# Antibody Fv mutants against a DUF2442 domain-containing protein

The target, a DUF2442 domain-containing protein from Bacillota (possibly a single domain of it): MEYEKIYVETLVRFPAEGGMRPVAVIWENGSRFEIDRIKFIDRAPARVSAVLPMRYTCVMGGREKYLYFEEEGLRWFVERERL

The starting Fv, numbered sequentially along each chain: VH: DVQLQESGPSLVKPSQTLSLTCSVTGDSVSDGEWSWIRKFPGNRLEYMGYVLDDGTAFYNPSLKSRISITRDTSKNQYYLDLNSVTTEDTATYYCANGHLEYWGQGTLVTVSA VL: DIVLTQSPATLSVTPGNSVSLSCRASQSIGKLLHWYQQKSHESPRLLIKAYNERASGIPSRFSGSGSGTDFTLSINSVETEDFGMYFCQQVNGWPRTFGGGTKLEIK

In silico complex, binder last:
Amino acid sequence: MEYEKIYVETLVRFPAEGGMRPVAVIWENGSRFEIDRIKFIDRAPARVSAVLPMRYTCVMGGREKYLYFEEEGLRWFVERERL
Amino acid sequence: DVQLQESGPSLVKPSQTLSLTCSVTGDSVSDGEWSWIRKFPGNRLEYMGYVLDDGTAFYNPSLKSRISITRDTSKNQYYLDLNSVTTEDTATYYCANGHLEYWGQGTLVTVSA
Amino acid sequence: DIVLTQSPATLSVTPGNSVSLSCRASQSIGKLLHWYQQKSHESPRLLIKAYNERASGIPSRFSGSGSGTDFTLSINSVETEDFGMYFCQQVNGWPRTFGGGTKLEIK
């Protein structure tokens, strides 16, 4: 298994017009990583999930990263390569 | 500017493997998601699958074990291999980035004896 | 697979008039629908993403609306360069699927 699922604390805005928009990820060491822009939202296979999660293609620190949302349990996760 | 261009044979015999190359300029295949799509006669589009930056690929289940999508980061190219083709695989094949913002010009592949 | 049904199959219009193209999904896809234009002898072009967001460089006469299962692409004051095929695509399910297309042609 080359990847693991890492659940992350995520700050989410719920605009008055509806929907949700993740705005920051809080890493387990307390570091805050801002989500500068969301380029796309789709449901896409993940390496680490048996269920088709909602995928947010995010720009964070100038780089494109995938942030996944599990509707059951309302949890956010990223994929991390195992050492 | 991102540009994609398909290359490969225009005629393939039944039971052979269809192999196509997509050459990418203006972006790196080592970043993001890279797709293959085909358009059949009669204007029906089919999403075939994609490959990610680390070589992980996801395929349309209708193509099952016949399809392989791979990439070569040193050449900035990615590839489609479709095994055991039949005349029903005759189509125009497009490469595109993962969110289909940039498309290649398309290449017609005919499968005929 | 999520089936997208586009109607009408062919739409004849006089330039300057407005039209609406329909895309209906076999189950709810939320807002995860894209629209593409394909003119003769060209590759598809992304027009609308996420049901109502125009892609970069797309004229304001194109707009998208709808949600769930029923989506509409509207072209206000059709221009001669707008004739061609229009496809919807859903990205809520796997595999991603396209509609059968609507041909927009001169009346």
């Amino acid at each position: 298994m080359e990847y693991e699922k890492i659940y992350v604390e995520t700050l989410v805005r719920f605009p008055a017009e509806g929907g949700m928009r993740p705005v920051a990820v809080i890493w387990e060491n307390g570091s805050r990583f801002e989500i500068d822009r969301i380029k796309f939202i789709d449901r896409a296979p993940a390496r680490v999930s048996a269920v088709l999660p909602m995928r947010y293609t995010c720009v964070m620190g100038g780089r494109e990263k995938y942030l996944y949302f599990e509707e059951e349990g309302l949890r956010w996760f990223v994929e991390r390569e195992r050492l | 500017d991102v540009q994609l261009q398909e290359s490969g044979p225009s005629l393939v015999k039944p039971s052979q493997t269809l192999s196509l190359t997509c050459s990418v300029t203006g972006d790196s295949v080592s970043d993001g998601e890279w797709s293959w799509i085909r358009k059949f006669p009669g204007n029906r589009l089919e999403y075939m699958g994609y490959v990610l930056d680390d070589g992980t690929a996801f395929y349309n289940p209708s193509l099952k074990s016949r399809i392989s999508i791979t990439r070569d980061t040193s050449k900035n190219q990615y590839y489609l291999d479709l095994n055991s083709v039949t005349t029903e695989d005759t189509a125009t094949y497009y490469c595109a980035n993962g969110h289909l913002e940039y498309w290649g010009q398309g290449t017609l592949v005919t499968v005929s004896a | 697979d999520i089936v997208l049904t586009q109607s009408p199959a062919t739409l004849s219009v006089t330039p300057g008039n407005s039209v609406s193209l329909s895309c209906r999904a076999s189950q709810s896809i939320g807002k995860l629908l894209h629209w593409y234009q394909q003119k003769s002898h060209e590759s598809p072009r992304l027009l609308i993403k996420a049901y109502n967001e125009r892609a970069s460089g797309i004229p304001s006469r194109f707009s998208g609306s709808g949600s769930g299962t029923d989506f509409t692409l509207s072209i206000n004051s059709v221009e001669t360069e707008d004739f061609g095929m229009y496809f919807c695509q859903q990205v809520n399910g796997w595999p991603r699927t396209f509609g059968g297309g609507t041909k927009l042609e001169i009346k």

All structures and outcomes below are computed predictions, and none has been checked by experiment.

1. The first mutant is heavy-chain T56S + light-chain L32F. T56, in CDR-H2, hydrogen-bonds to target R47, while L32, in CDR-L1, rests against target I41, D42 and M54. The modelled interface deteriorates. Serine only grazes R47 and phenylalanine loses M54, so either mutation could be responsible. The starting design remains the current lead.

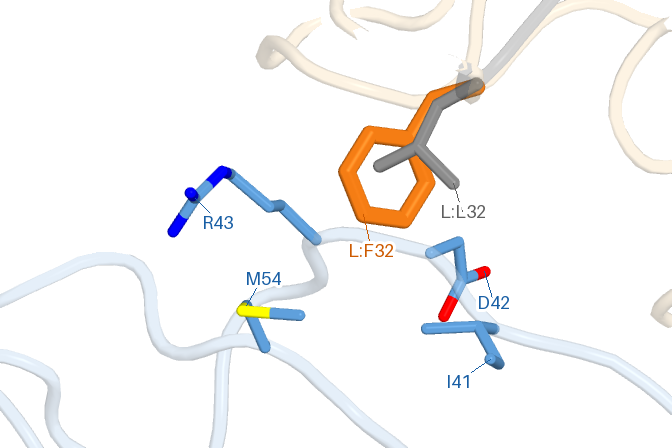
Light-chain L32F near target I41, D42, R43 and M54, with the old side chain gray, the new one orange and target residues blue. In every panel, a dashed line is a polar contact in that particular model; the description keeps to bonds found in a majority of the models.

2. Heavy-chain F58L + light-chain K49V replaces a CDR-H2 ring lying on target P45 and a framework lysine lying on target F40. The pair is expected to reduce affinity. Leucine still meets P45, but valine hardly reaches F40, and light-chain W94 loses its own P45 contact. The smaller side chains probably cover these nonpolar surfaces less well.

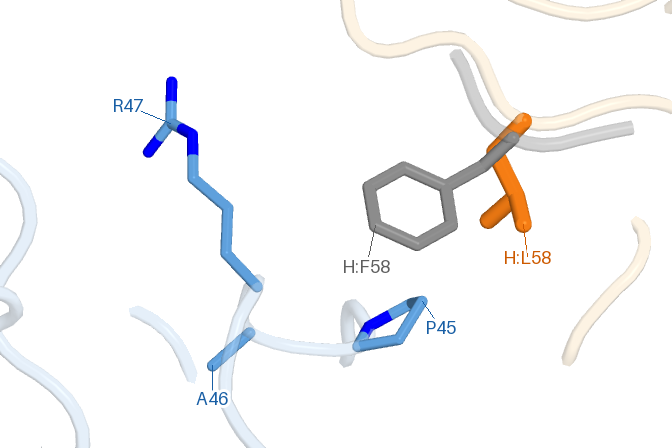
Heavy-chain F58L beside target P45, A46 and R47.

3. In heavy-chain Y50I + light-chain L32Y, the old CDR-H2 tyrosine only skims target A44, P45 and R55, and the leucine touches I41, D42 and M54. The modelled interface worsens, despite new hydrogen bonds elsewhere. Isoleucine makes no steady contact, and Y32 keeps I41 and M54 but not D42. A ring may fit position 32 poorly, though neither mutation is isolated.

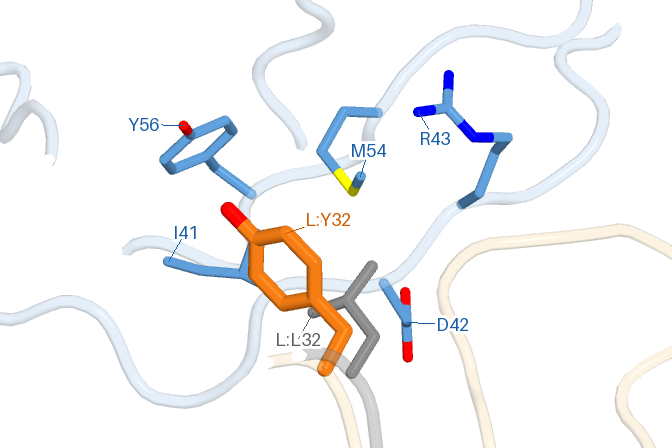
Light-chain L32Y among target I41, D42, R43, M54 and Y56.

4. Heavy-chain F58Y + light-chain A55V alters the ring on target P45 and a CDR-L2 alanine with no steady target contact. The modelled interface improves, and this mutant becomes the current lead. Tyrosine preserves the packing on P45 and adds a hydrogen bond to the backbone of target R47. Its hydroxyl is the likelier source of the gain, since V55 also stays clear of the target.

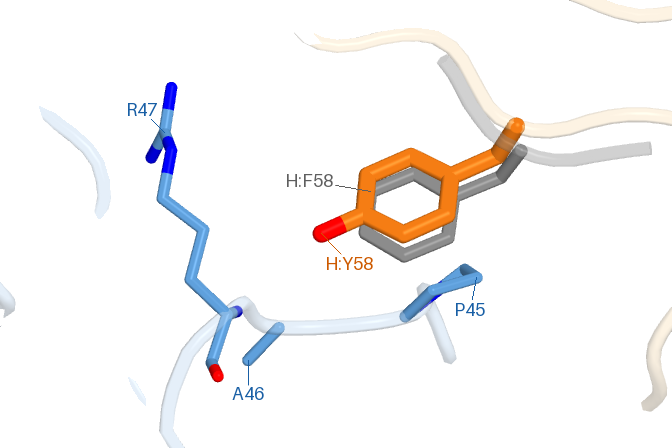
Heavy-chain F58Y with target P45, A46 and R47.

5. Heavy-chain D53S + light-chain L32K changes a CDR-H2 aspartate that only brushes target R47 in the current lead, along with the leucine on I41, D42 and M54. Predicted affinity falls. Serine has no steady partner, and lysine retains I41 and M54 without pairing with D42. A charge may be costly beside these nonpolar residues.

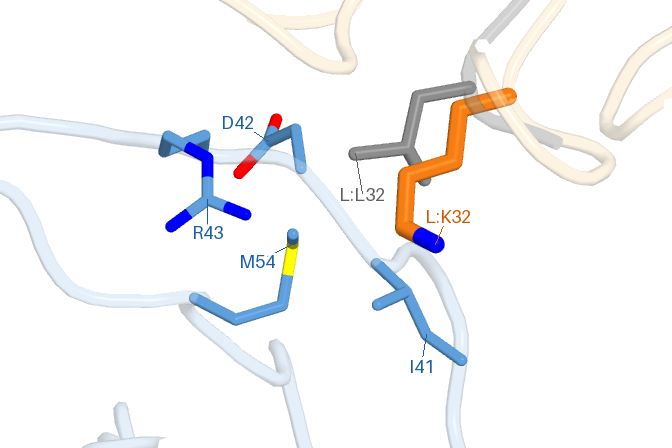
Light-chain L32K near target I41, D42, R43 and M54.

6. Heavy-chain D53S + D54G removes that same aspartate and its neighbor, which hydrogen-bonds to target Y3 and forms a salt bridge with R47. The modelled interface is about as good as before, and the current lead stays. Glycine makes only glancing contacts, but S53 now hydrogen-bonds to R47 and heavy-chain L52 packs against it. These interactions may compensate for the lost bridge.

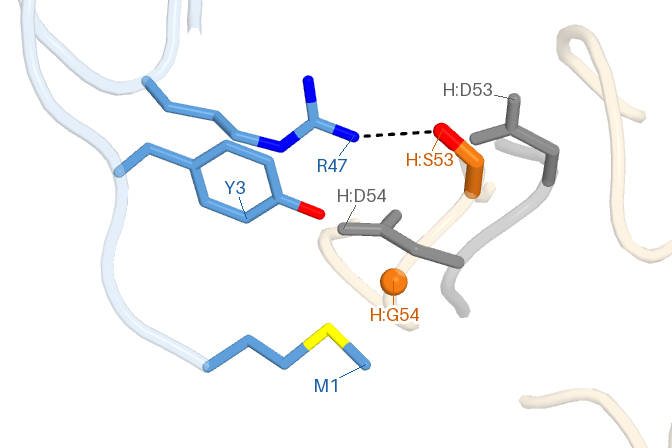
Heavy-chain D53S and D54G near target M1, Y3 and R47.

7. Heavy-chain L52I + light-chain V91A involves a CDR-H2 leucine on target Y66 and a CDR-L3 valine that packs against D42 and shares a backbone hydrogen bond with R43. The modelled interface deteriorates sharply. Alanine keeps the valine's interactions, whereas isoleucine nearly loses Y66. Poorer packing may contribute, but the contacts do not explain so large a decline.

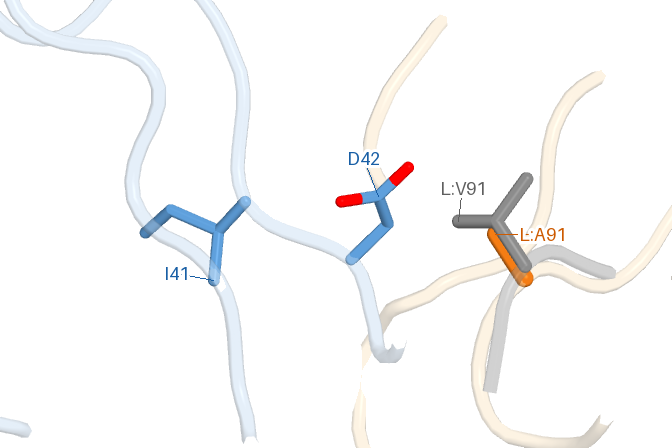
Light-chain V91A beside target I41 and D42.

8. Heavy-chain D54N + Y58A changes the aspartate bonded to target Y3 and R47 and the tyrosine spanning P45 and the R47 backbone. This is expected to reduce affinity greatly. Asparagine stays with Y3 and alanine with P45, but both lose their bonds to R47, as does heavy-chain T56. Releasing R47 on several sides is a plausible cause.

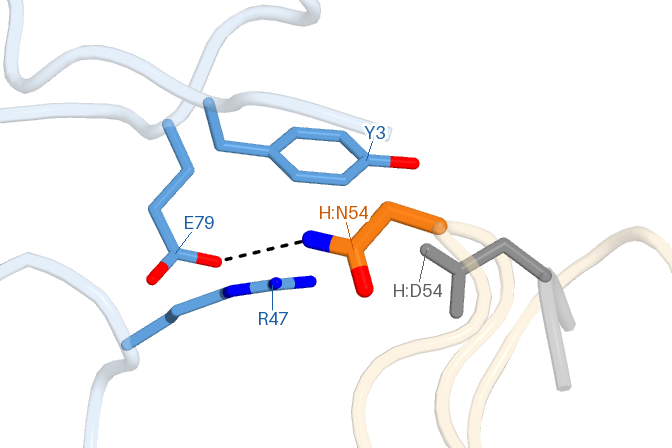
Heavy-chain D54N with target Y3, R47 and E79.

9. Heavy-chain Y58F + light-chain N92Q removes the hydroxyl bonded to the target R47 backbone and lengthens a CDR-L3 amide bonded to R43. The modelled interface deteriorates. Glutamine still bonds to R43, while phenylalanine packs on P45 and A46 without a hydrogen bond. This fits a useful role for the hydroxyl, although the longer amide may also carry a cost.

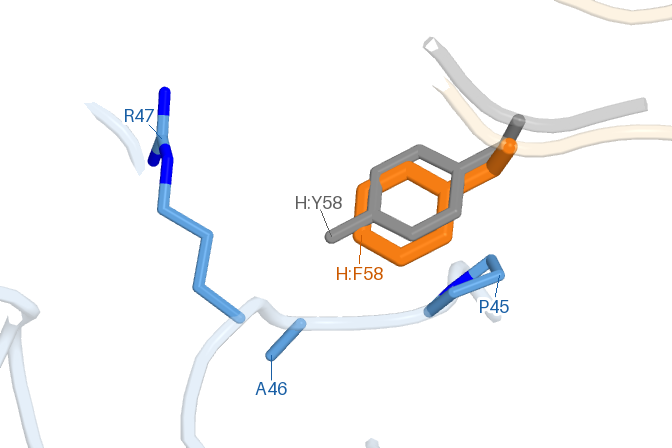
Heavy-chain Y58F beside target P45, A46 and R47.

10. Heavy-chain L52A + Y58A trims the side chains that meet target Y66, P45 and the R47 backbone. A large drop in affinity is predicted. A52 no longer reaches Y66, and A58 keeps only P45. Both mutants containing Y58A fare very poorly, suggesting that a methyl group cannot stand in for the ring.

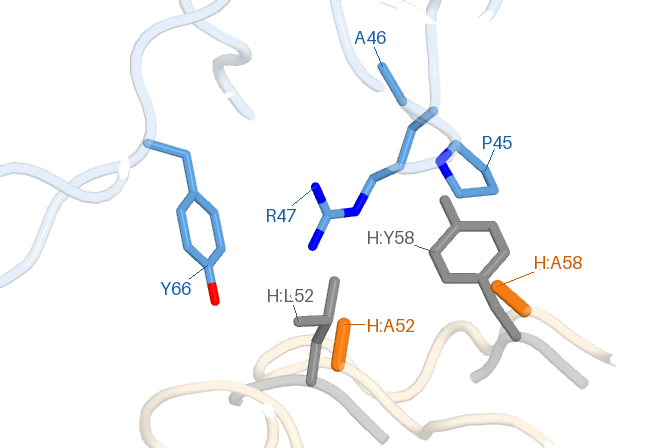
Heavy-chain L52A and Y58A with target P45, A46, R47 and Y66.

11. Heavy-chain L52F + light-chain L32E replaces the leucine on target Y66 and the leucine on I41, D42 and M54. The modelled interface deteriorates markedly. Phenylalanine packs against both R47 and Y66, but glutamate retains only I41. Heavy-chain Y58 loses its bond to R47, and light-chain N92 trades its R43 bond for one involving backbone. Repulsion between E32 and target D42 may contribute, as may crowding by the new ring.

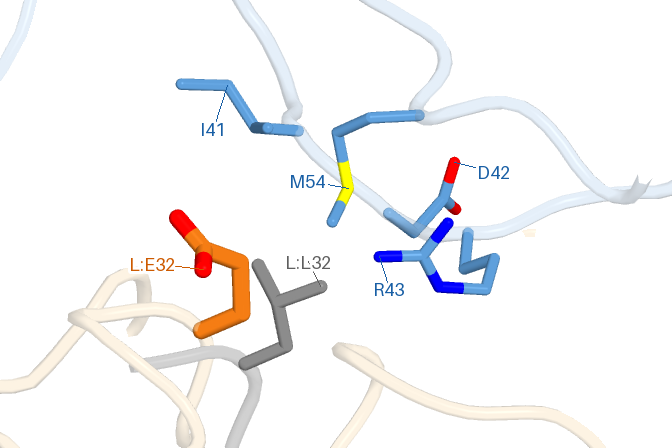
Light-chain L32E near target I41, D42, R43 and M54.

12. Light-chain W94F + R96I lies within CDR-L3. W94 covers target P45 and L52, while R96 forms a salt bridge with D42 but sits near the like charge of R55. Predicted affinity is essentially unchanged, so the current lead is retained. Phenylalanine covers the same residues, isoleucine makes no steady contact, and heavy-chain E33 and H99 gain hydrogen bonds to target Y66 and T57. Relief from repulsion may offset the lost bridge.

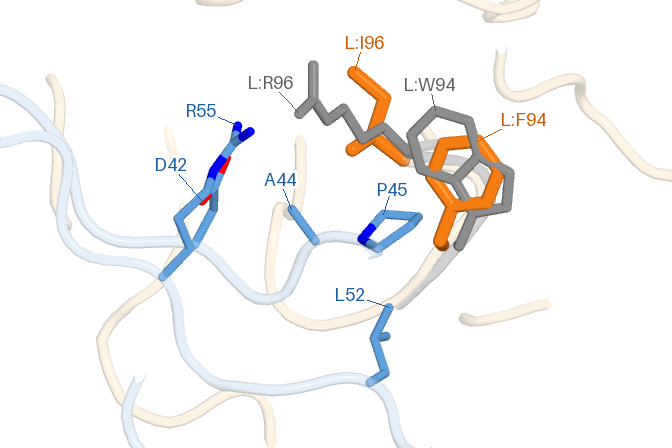
Light-chain W94F and R96I with target D42, A44, P45, L52 and R55.

13. Heavy-chain G32R + Y58F changes a CDR-H1 glycine at the fringe of target E64 and Y66, and the tyrosine on P45 and R47. The modelled interface neither improves nor deteriorates appreciably, and the mutant is not adopted. Arginine forms a salt bridge with E64, perhaps making up for the hydrogen bond that phenylalanine cannot offer the R47 backbone.

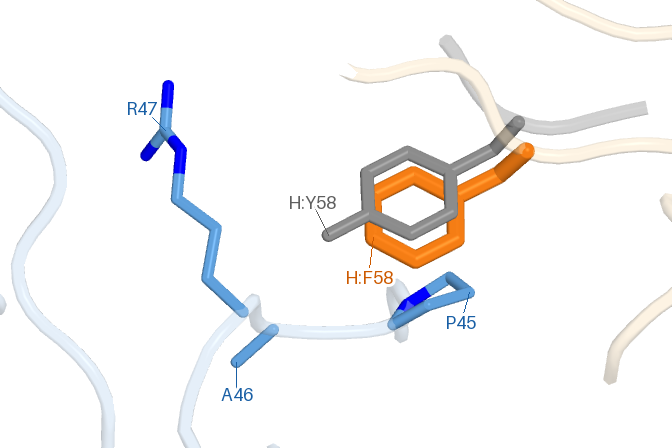
Heavy-chain Y58F near target P45, A46 and R47.

14. Light-chain Y51A + R96P replaces a CDR-L2 tyrosine lacking steady target contact and the arginine near target D42 and R55. The combination is expected to enhance affinity and becomes the current lead. Neither new residue holds a contact, but heavy-chain E33 and H99 again bond to target Y66 and T57. Removing the charge beside R55 may help. Since the R96I mutant only broke even, proline's rigidity, Y51A or keeping W94 may matter too.

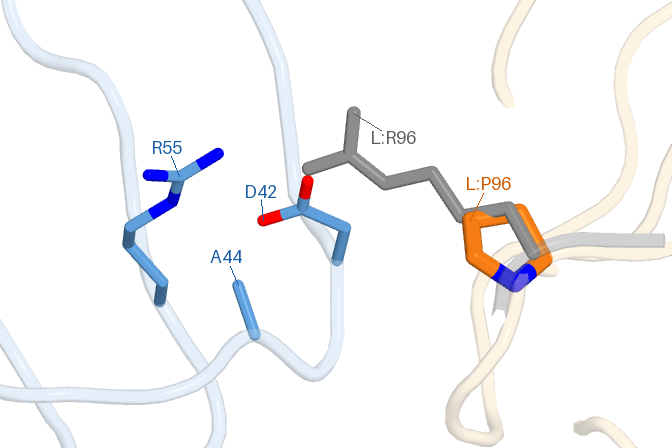
Light-chain R96P beside target D42, A44 and R55.

15. Heavy-chain E33D + Y50V shortens a CDR-H1 glutamate that forms a salt bridge with target R55 and a hydrogen bond with Y66, and replaces the tyrosine skimming A44, P45 and R55. The modelled interface improves, making this the current lead. Aspartate keeps both bonds and also packs against Y66, while valine has no steady contact. The shorter acid may fit more snugly, possibly helped by the space freed at position 50.

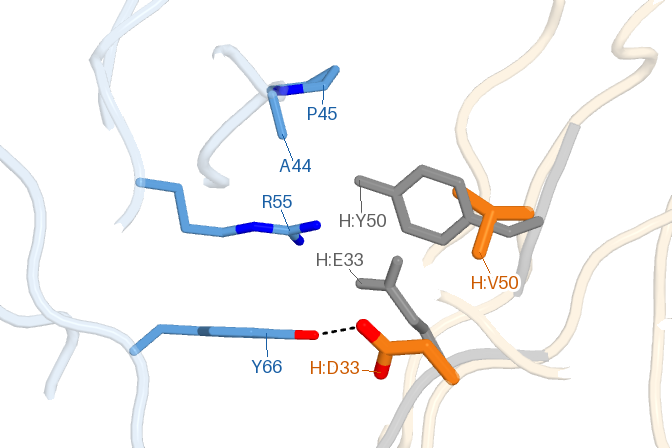
Heavy-chain E33D and Y50V with target A44, P45, R55 and Y66.

16. Heavy-chain D33V + D54Y exchanges the acid engaging target R55 and Y66 and the acid engaging Y3 and R47. Predicted affinity falls steeply. Valine scarcely touches R55 or Y66, and tyrosine merely packs on R47. Heavy-chain Y58 and light-chain N92 also lose their hydrogen bonds. Depriving both target arginines of these salt bridges probably accounts for much of the decline.

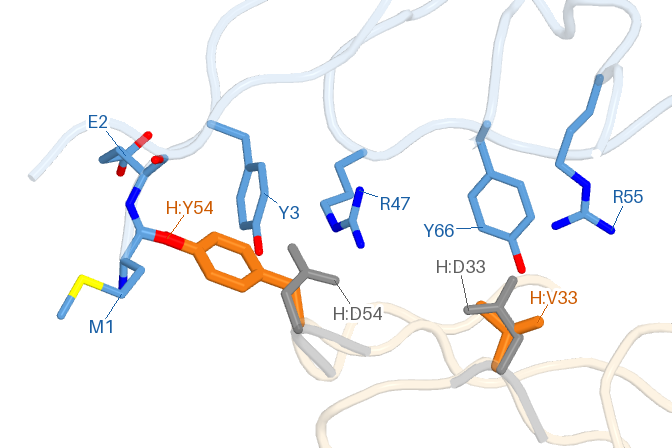
Heavy-chain D33V and D54Y near target M1, E2, Y3, R47, R55 and Y66, with the old binder laid onto the new pose.

Mutant 15 is the best design overall, with a confidently modelled interface that is far better than the starting one. It carries heavy-chain E33D + Y50V + F58Y and light-chain Y51A + A55V + R96P.

Its sequence: VH: DVQLQESGPSLVKPSQTLSLTCSVTGDSVSDGDWSWIRKFPGNRLEYMGVVLDDGTAYYNPSLKSRISITRDTSKNQYYLDLNSVTTEDTATYYCANGHLEYWGQGTLVTVSA VL: DIVLTQSPATLSVTPGNSVSLSCRASQSIGKLLHWYQQKSHESPRLLIKAANERVSGIPSRFSGSGSGTDFTLSINSVETEDFGMYFCQQVNGWPPTFGGGTKLEIK

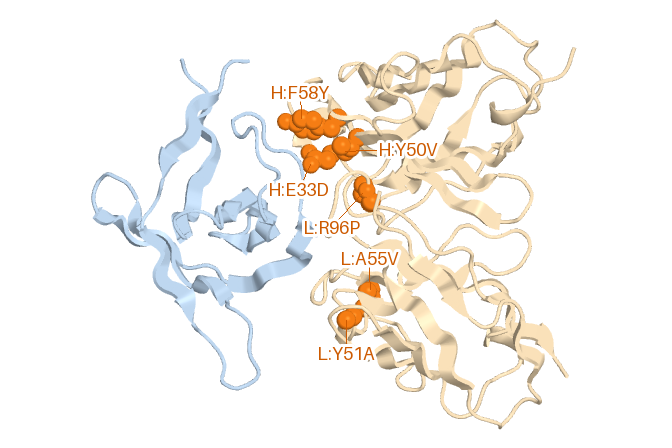
The final complex, with the target pale blue, the binder pale orange and side chains that differ from the start as orange spheres.

The predictions favor acidic partners for the target's arginines: heavy-chain D33 for R55, with additional contact to Y66, and heavy-chain D53 and D54 for R47, although a serine and glycine pair is tolerated there. On the target's P45 loop, they favor heavy-chain tyrosine 58, which combines packing with a backbone hydrogen bond, and an aromatic residue at light-chain 94. Along the target's K39 to R43 strand, light-chain L46 and K49 and heavy-chain H99 and E101 cover F40, light-chain L32 meets I41 and nearby M54, and light-chain V91 and N92 hold R43. Light-chain 96 can be uncharged, giving up its bridge to target D42.

Because every mutation was made in a pair, individual preferences remain inferences. With that caution, the predictions argue against rings or charges at light-chain 32, shortening light-chain 49 or 91, replacing heavy-chain L52, losing the ring at heavy-chain 58, and removing the heavy-chain acids at 33 and 54 together.